Mutating a nanobody against TFB5

The target was general transcription and DNA repair factor IIH subunit TFB5, from Oomycota.

Target sequence: MPIVNKGVLVKCDPATKQYLLHLNETAVQHRFVIEDLDETHLFVVPDPKVIAFIEKKMDEWNEKNTYQPPTG

Starting nanobody, numbered sequentially along the chain: QVQLVESGGGLVQPGGSLRLSCAASGSTSSIDKMGWYRQAPGEQRESVASMILNRPEMYADSVKGRFTISRDNAKNTVALQMNSLKPEDTAVYYCHAAVIRSSYDLEYWGQGTQVTVSS

Predicted complex (target, then binder):
């Protein structure tokens, strides 16, 4: 059933979803997952601060995963 | 956060017309895509029409030429004009909005509005 309670659906690949679930378990002041729907979808609290937190962590994660040793 | 509310559904005879409307409220300036999906009983939800900023409107083949999606930026609404309706258009129609980011999308759904095409 689609959730009509206050929340926002996050669509992402399975690896990204597992990272978000990890953050939800380890970020005590930022518990944000309402429901784990399927391998590519999470339902999260609609707090703008939570959305900003997720965006920041996703940016950091992507930079970490895409770093390659530079020539120089 | 974004909230979507649909309106305009109802019962109509084949060949008739309906206009669906979806009002978006909240942080609507971040919305990159708006559109309509539909789901008939026992079937999968399917895209009907969508608009992405600075891109041509997209339609399902089954509705091209009959349905027109439009956006009223002043009222943060998206509408679906449905003409030449057929019994196979009978479904619950859902408003959909997305905030597109590089590694994830935020998706918002309305509660749906019933469209029934029957004589």
């Amino acid at each position: 059933m689609p959730i009509v309670n206050k929340g926002v659906l996050v669509k992402c690949d399975p690896a990204t979803k597992q990272y978000l679930l990890h953050l939800n378990e380890t970020a005590v002041q930022h518990r944000f997952v309402i429901e784990d729907l399927d391998e590519t979808h999470l339902f999260v609290v609609p707090d703008p601060k939570v959305i900003a937190f997720i965006e920041k962590k996703m940016d950091e994660w992507n930079e970490k995963n895409t770093y390659q040793p530079p020539t120089g | 956060q974004v909230q979507l509310v649909e309106s305009g559904g109802g019962l109509v005879q084949p060949g008739g017309s309906l206009r669906l409307s979806c009002a978006a409220s909240g942080s609507t300036s971040s919305i990159d895509k708006m559109g309509w999906y539909r789901q008939a009983p026992g079937e999968q939800r399917e895209s009907v029409a969508s608009m992405i900023l600075n891109r041509p409107e997209m339609y399902a083949d089954s509705v091209k030429g009959r349905f027109t999606i439009s956006r009223d930026n002043a009222k943060n609404t998206v509408a679906l004009q449905m003409n030449s309706l057929k019994p196979e258009d009978t479904a619950v129609y859902y408003c959909h909005a997305a905030v597109i980011r590089s590694s994830y999308d935020l998706e918002y759904w309305g509660q749906g509005t019933q469209v029934t095409v029957s004589s």

Every structure and every effect on binding described here came from computation, and none from experiment.

Trial 1. The first mutation was S103R, in the nanobody's CDR3, where Ser103 formed a hydrogen bond with target Asn62. Scored against the target, the variant showed a gain in predicted affinity. Arg103 kept that bond and also lay against target Trp61, so the longer side chain probably added contact surface while remaining a hydrogen-bond donor. This design became the parent, the best so far and the base for further mutation.

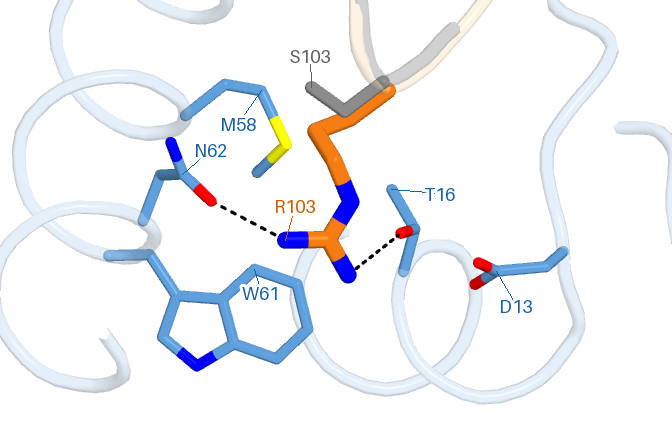
S103R near target Asp13, Thr16, Met58, Trp61 and Asn62, with the old side chain in gray, the new one in orange and target residues in blue. Dashes in these pictures mark polar contacts in a single prediction; only those that persist from model to model count as bonds in the text.

Trial 2. D105E lengthened an acidic CDR3 residue whose backbone was hydrogen-bonded to the backbone of target Lys11. Predicted binding moved neither up nor down to any real extent. Glu105 made the same bond, as might be expected of an interaction that involves neither side chain. The parent kept Asp105.

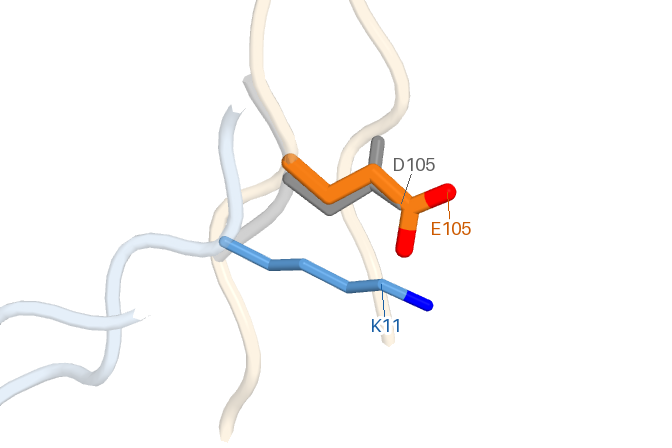
D105E beside target Lys11.

Trial 3. L106H replaced a CDR3 leucine that rested against target Val8, in a strand, and Ile51, in a helix. In this variant, predicted recognition of the target was much poorer. No reliable bound arrangement emerged, so new contacts could not be read. A polar imidazole ring was probably a poor substitute for leucine between these aliphatic side chains, and the mutation was dropped.

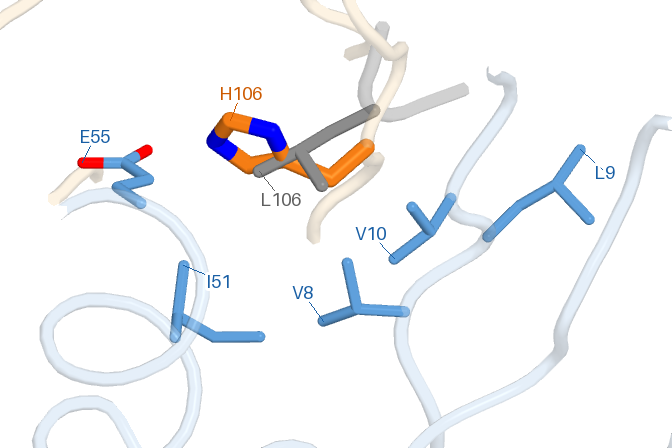
L106H among target Val8, Leu9, Val10, Ile51 and Glu55.

Trial 4. L106Y put a larger, aromatic side chain in place of the same leucine, next to target Val8 and Ile51. As far as predicted binding went, it was highly detrimental. Again the complex could not be modelled with confidence. Tyrosine offers plenty of nonpolar surface, so the result suggested that size and shape mattered here too. Leu106 stayed.

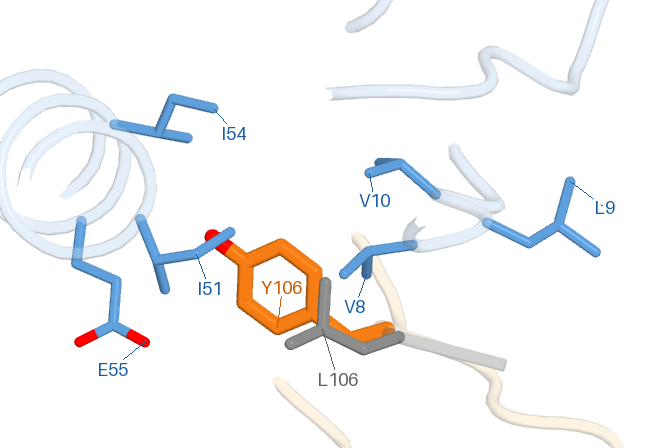
L106Y with target Val8, Leu9, Val10, Ile51, Ile54 and Glu55.

Trial 5. Y104N exchanged the CDR3 tyrosine that touched target Val10 and Met58 for a small amide. The variant registered a large loss in computed affinity, and its placement on the target was uncertain. Asparagine can form hydrogen bonds, but it probably could not replace a broad ring lying against valine and methionine. The parent was retained.

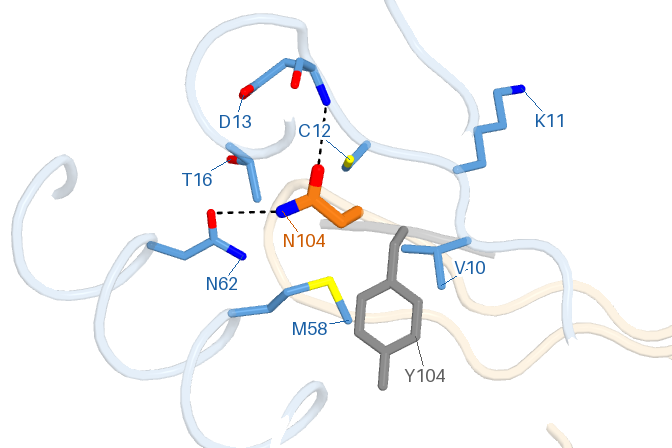
Y104N and target Val10, Lys11, Cys12, Asp13, Thr16, Met58 and Asn62.

Trial 6. E107L removed a charge from CDR3. In the parent, Glu107 paired its backbone with that of target Leu9 and also leaned against that residue. The computed effect on binding had no clear direction. Leu107 preserved both interactions, and neighboring Leu106 picked up a contact with target Val10. The negative charge appeared dispensable, but making the position hydrophobic was not enough for a gain, and the parent kept Glu107.

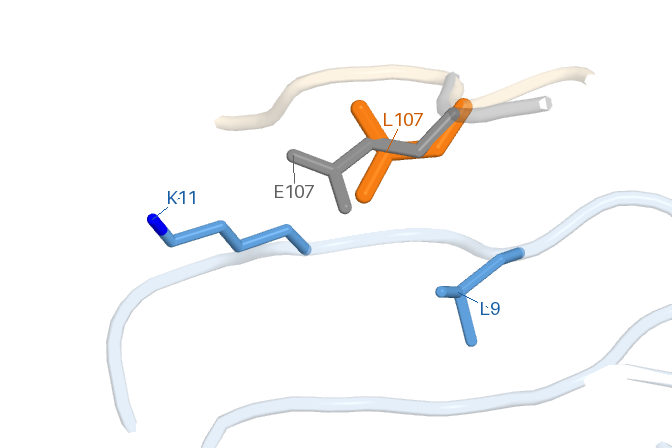
E107L next to target Leu9 and Lys11.

Trial 7. E107W placed the bulkiest side chain at that position, where glutamate lay along target Leu9 and shared a backbone hydrogen bond with it. The variant was predicted to recognize the target far less well. It gave no trustworthy model of the complex. The fused indole ring may have been too wide to fit while the backbones stayed paired, although no contacts were available to confirm this. It was discarded.

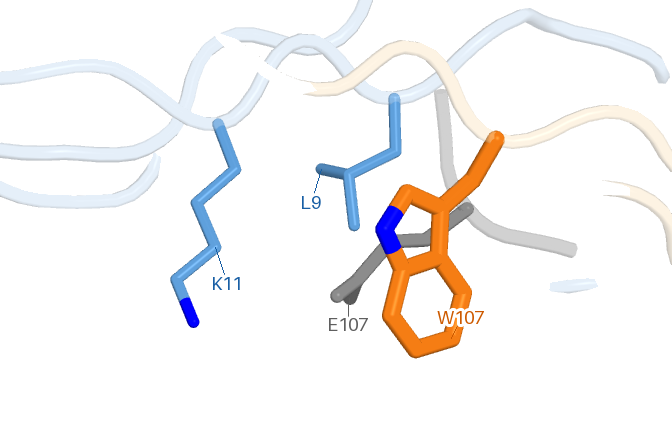
E107W alongside target Leu9 and Lys11.

Trial 8. Y104K swapped the ring that met target Val10 and Met58 for a flexible, positively charged chain. For modelled binding, the mutation was very harmful, and no convincing binding mode was found. Lysine is long and partly aliphatic, but it lacks a flat face and its charge is costly to bury, either of which could have mattered beside these nonpolar residues. Tyr104 remained.

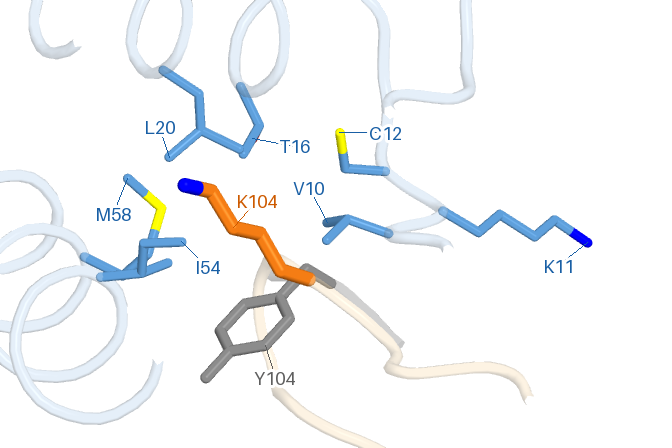
Y104K laid onto the parent's pose, with target Val10, Lys11, Cys12, Thr16, Leu20, Ile54 and Met58.

Trial 9. L106S shortened the leucine in contact with target Val8 and Ile51 to a small polar residue. Against the target, this variant suffered a steep loss in predicted affinity and could not be positioned reliably. Serine would likely leave the hydrophobic patch uncovered. Taken with histidine and tyrosine, it suggested that the site needed both the nonpolar character and the dimensions of leucine, which the parent kept.

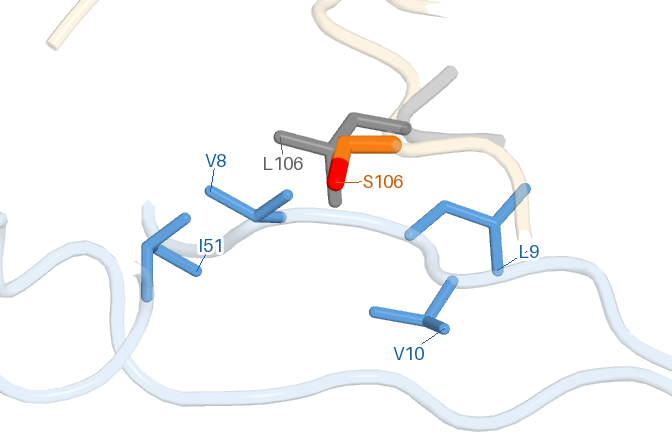
L106S facing target Val8, Leu9, Val10 and Ile51.

Trial 10. E107Y introduced a phenol ring where glutamate touched target Leu9 and bonded to its backbone. The direction of predicted binding was upward. Tyr107 maintained the backbone bond and lay against both Leu9 and Lys11 of the target. Nearby, nanobody Arg103 settled against target Asn62, while Tyr104 gave up target Val10 and gained a contact with Cys12 and a hydrogen bond to Asp59. A single flat ring may have covered leucine and the aliphatic stem of lysine without the width of tryptophan, though the shifts along the loop could also have contributed. This became the parent.

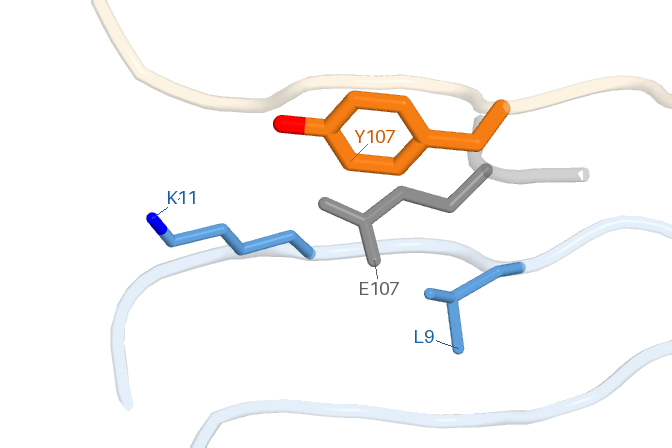
E107Y by target Leu9 and Lys11.

Trial 11. Y107I replaced the new tyrosine, which spanned target Leu9 and Lys11 and paired with the Leu9 backbone, with an aliphatic residue. Modelled recognition of the target was much weaker. Yet Ile107 touched the same residues and kept the backbone bond, so the contacts did not explain the loss. A compact, branched side chain may simply have covered the strand less well than the ring. Tyr107 was kept.

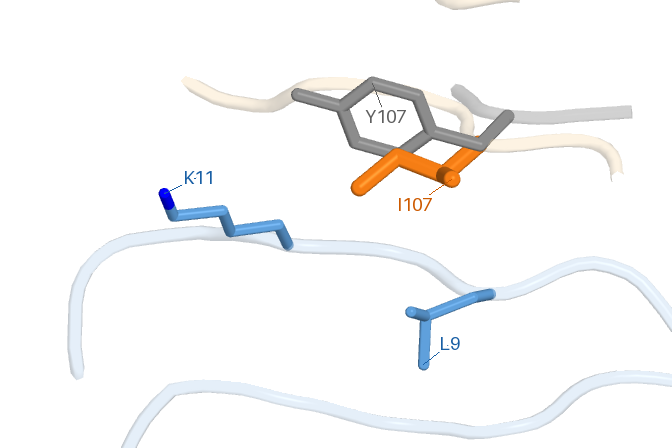
Y107I with target Leu9 and Lys11.

Trial 12. Y108E put an acid at the end of CDR3, where Tyr108 sat against target Val8. Where predicted binding was concerned, this was severely damaging, and the nanobody had no dependable placement. Valine offers a carboxylate neither a countercharge nor a side-chain hydrogen bond, so trading aromatic surface for charge probably undermined the contact. The parent was unchanged.

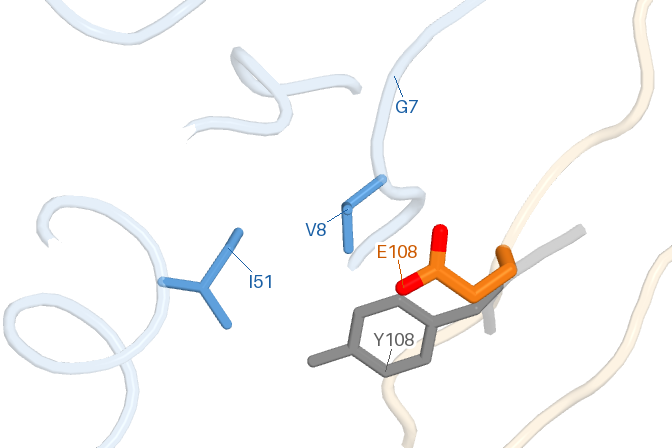
Y108E near target Gly7, Val8 and Ile51.

Trial 13. Y104A cut the tyrosine back to a methyl group. In this parent, Tyr104 touched target Cys12, Met58 and Asp59 and was hydrogen-bonded to Asp59. The variant showed a large drop in computed affinity, with no well-defined complex. Alanine removed ring and hydroxyl together, so the trial pointed to the importance of the side chain without separating its parts. It was not carried forward.

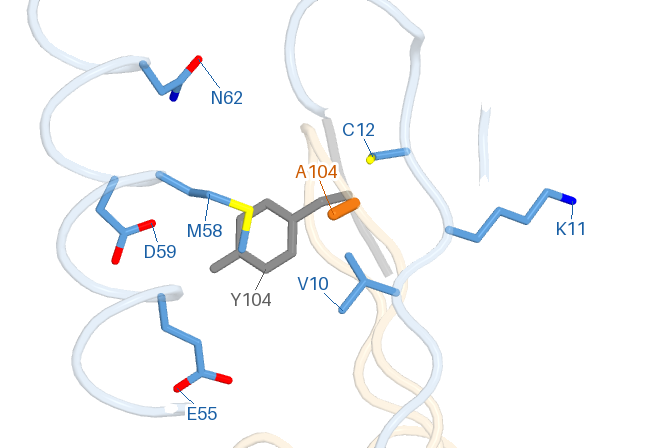
Y104A amid target Val10, Lys11, Cys12, Glu55, Met58, Asp59 and Asn62.

Trial 14. R103P replaced the arginine, which by then formed a salt bridge with target Asp13 and rested against Asn62. Predicted binding went sharply downward. Pro103 still touched Asn62, but the salt bridge was gone, and a new one between nanobody Arg101 and target Asp59 did not make up the difference. Both the lost charge pair and proline's restriction of the loop backbone were plausible causes. Arg103 stayed.

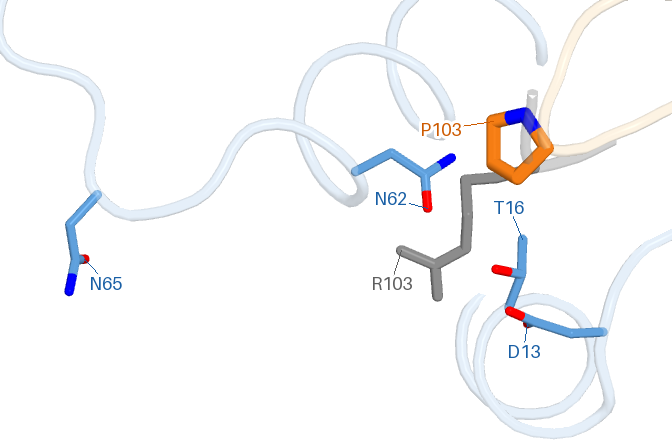
R103P and target Asp13, Thr16, Asn62 and Asn65.

Trial 15. Y107R brought a positive charge to the position where tyrosine covered target Leu9 and Lys11. In this variant, computed recognition of the target was far poorer. Arg107 kept the backbone bond and the contact with Leu9 but no longer reached Lys11, and nanobody Gln1 lost touch with target Pro48. Repulsion from the lysine may have added to the cost of removing the ring. The parent kept Tyr107.

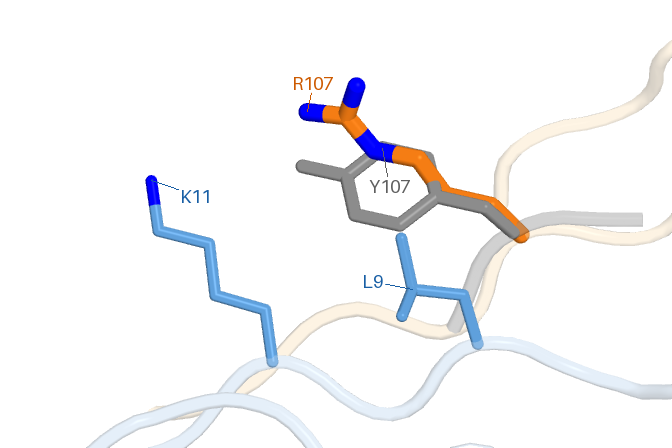
Y107R beside target Leu9 and Lys11.

Trial 16. Y104S retained a hydroxyl but removed the ring of the tyrosine that met target Cys12 and Met58 and bonded to Asp59. For predicted binding, it was strongly unfavorable. Ser104 still touched Cys12 and Met58 but lost Asp59, presumably for lack of reach. Nanobody Arg101 gained salt bridges with target Glu55 and Asp59, and Tyr108 gained a contact with target Ile51. Interactions added elsewhere apparently could not replace the tyrosine, and the mutation was rejected.

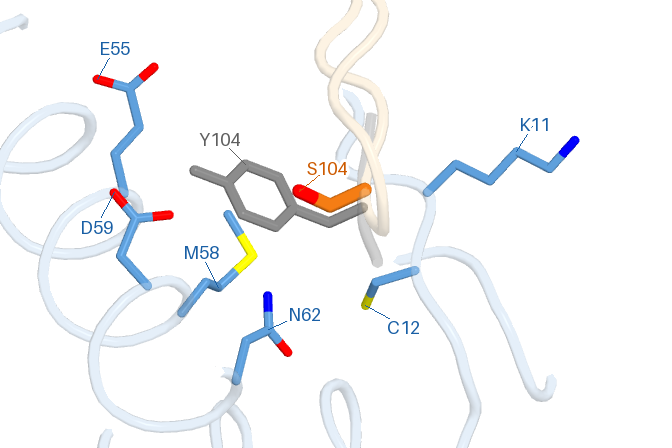
Y104S among target Lys11, Cys12, Glu55, Met58, Asp59 and Asn62.

Trial 17. Y104K was tried again, now in the parent carrying Tyr107, where Tyr104 contacted target Cys12 and Met58 and was hydrogen-bonded to Asp59. The result was a large loss in predicted affinity, without a credible bound structure. Lysine could in principle have paired with the aspartate, but a complementary charge seemed no substitute for the ring. The parent stood.

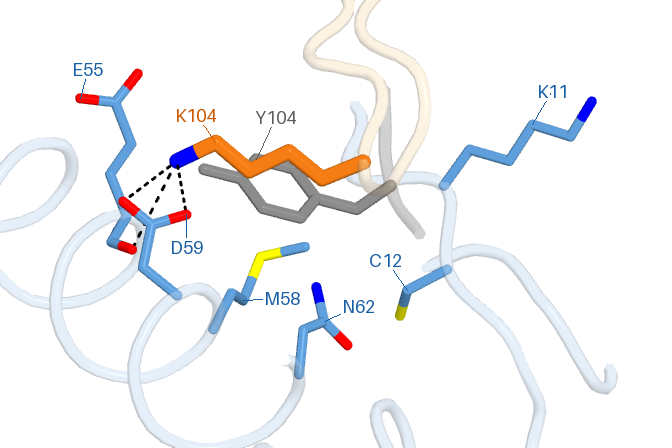
Y104K with target Lys11, Cys12, Glu55, Met58, Asp59 and Asn62.

Trial 18. Y108W enlarged the aromatic side chain that lay against target Val8. Modelled binding moved upward. Trp108 kept that contact. In the nanobody's framework, Val2 gained contacts with target Val8 and Pro46 and a backbone hydrogen bond with Pro46, while Gln1 lost target Pro48. The indole may have covered the nonpolar surface more fully and helped seat the nanobody's N-terminus, a reading consistent with the loss seen for glutamate here. The variant became the parent.

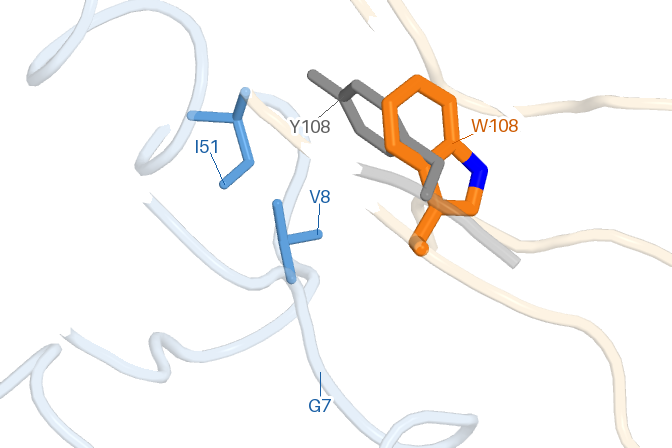
Y108W next to target Gly7, Val8 and Ile51.

Trial 19. Y104D substituted a short acid for the tyrosine, which in this parent touched target Cys12, Glu55 and Met58 and formed hydrogen bonds with Glu55 and Asp59. Predicted recognition of the target was much worse, and no reliable complex was obtained. Aspartate lacked the ring, like every other replacement here, and would probably also have been repelled by the nearby target carboxylates. Tyr104 was retained.

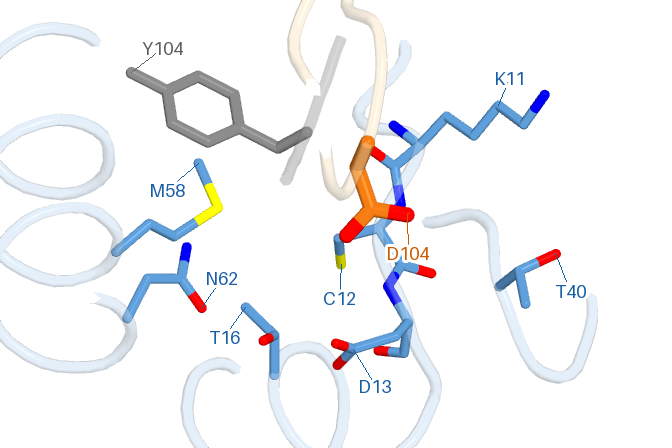
Y104D laid onto the parent's pose, with target Lys11, Cys12, Asp13, Thr16, Thr40, Met58 and Asn62.

The best design overall was the one from trial 18, carrying S103R, E107Y and Y108W. It was predicted to bind far better than the starting nanobody, and its interface was modelled with confidence.

Final sequence: QVQLVESGGGLVQPGGSLRLSCAASGSTSSIDKMGWYRQAPGEQRESVASMILNRPEMYADSVKGRFTISRDNAKNTVALQMNSLKPEDTAVYYCHAAVIRSRYDLYWWGQGTQVTVSS

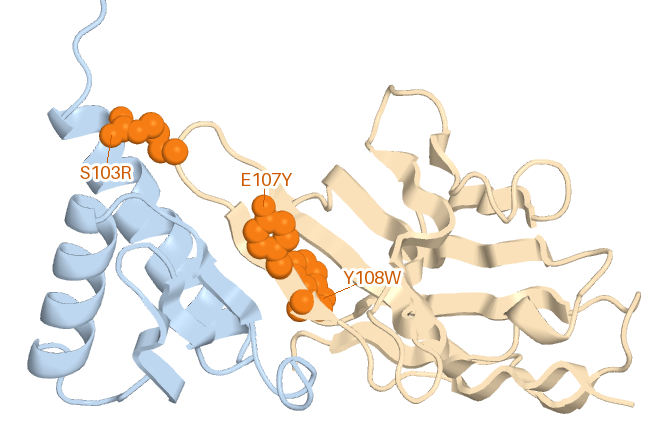
The final complex, with the target in pale blue, the nanobody in pale orange and the side chains that differ from the start as orange spheres.

The predictions favored a CDR3 that ran along the target strand from Val8 to Lys11, with nanobody positions 105 and 107 bonded through their backbones to target Lys11 and Leu9. Position 105 accepted either aspartate or glutamate. Position 104 needed tyrosine, which in the final model touched target Cys12 and Met58 and formed hydrogen bonds with Glu55 and Asp59. Position 106 needed leucine, which ended up against target Val8, Val10 and Glu55.

Around that core, the predictions preferred arginine at 103, reaching target Asp13, Asn62 and Thr66; tyrosine at 107, over target Leu9 and Lys11; and tryptophan at 108, against target Val8. Outside CDR3, nanobody Val2 met target Val8, Pro46 and Pro48, Ser29 bonded to Glu55, and Trp109 touched Leu9, though none of these nanobody positions was mutated.

The predictions argued against proline at 103, small or charged residues at 104, polar or aromatic residues at 106, and an acid at 108. At 107, tryptophan, isoleucine and arginine all fared poorly against their parents, so neither bulk nor hydrophobicity alone was enough. The favored binder kept the backbone pairing and matched each side chain to the shape and charge of the surface beside it.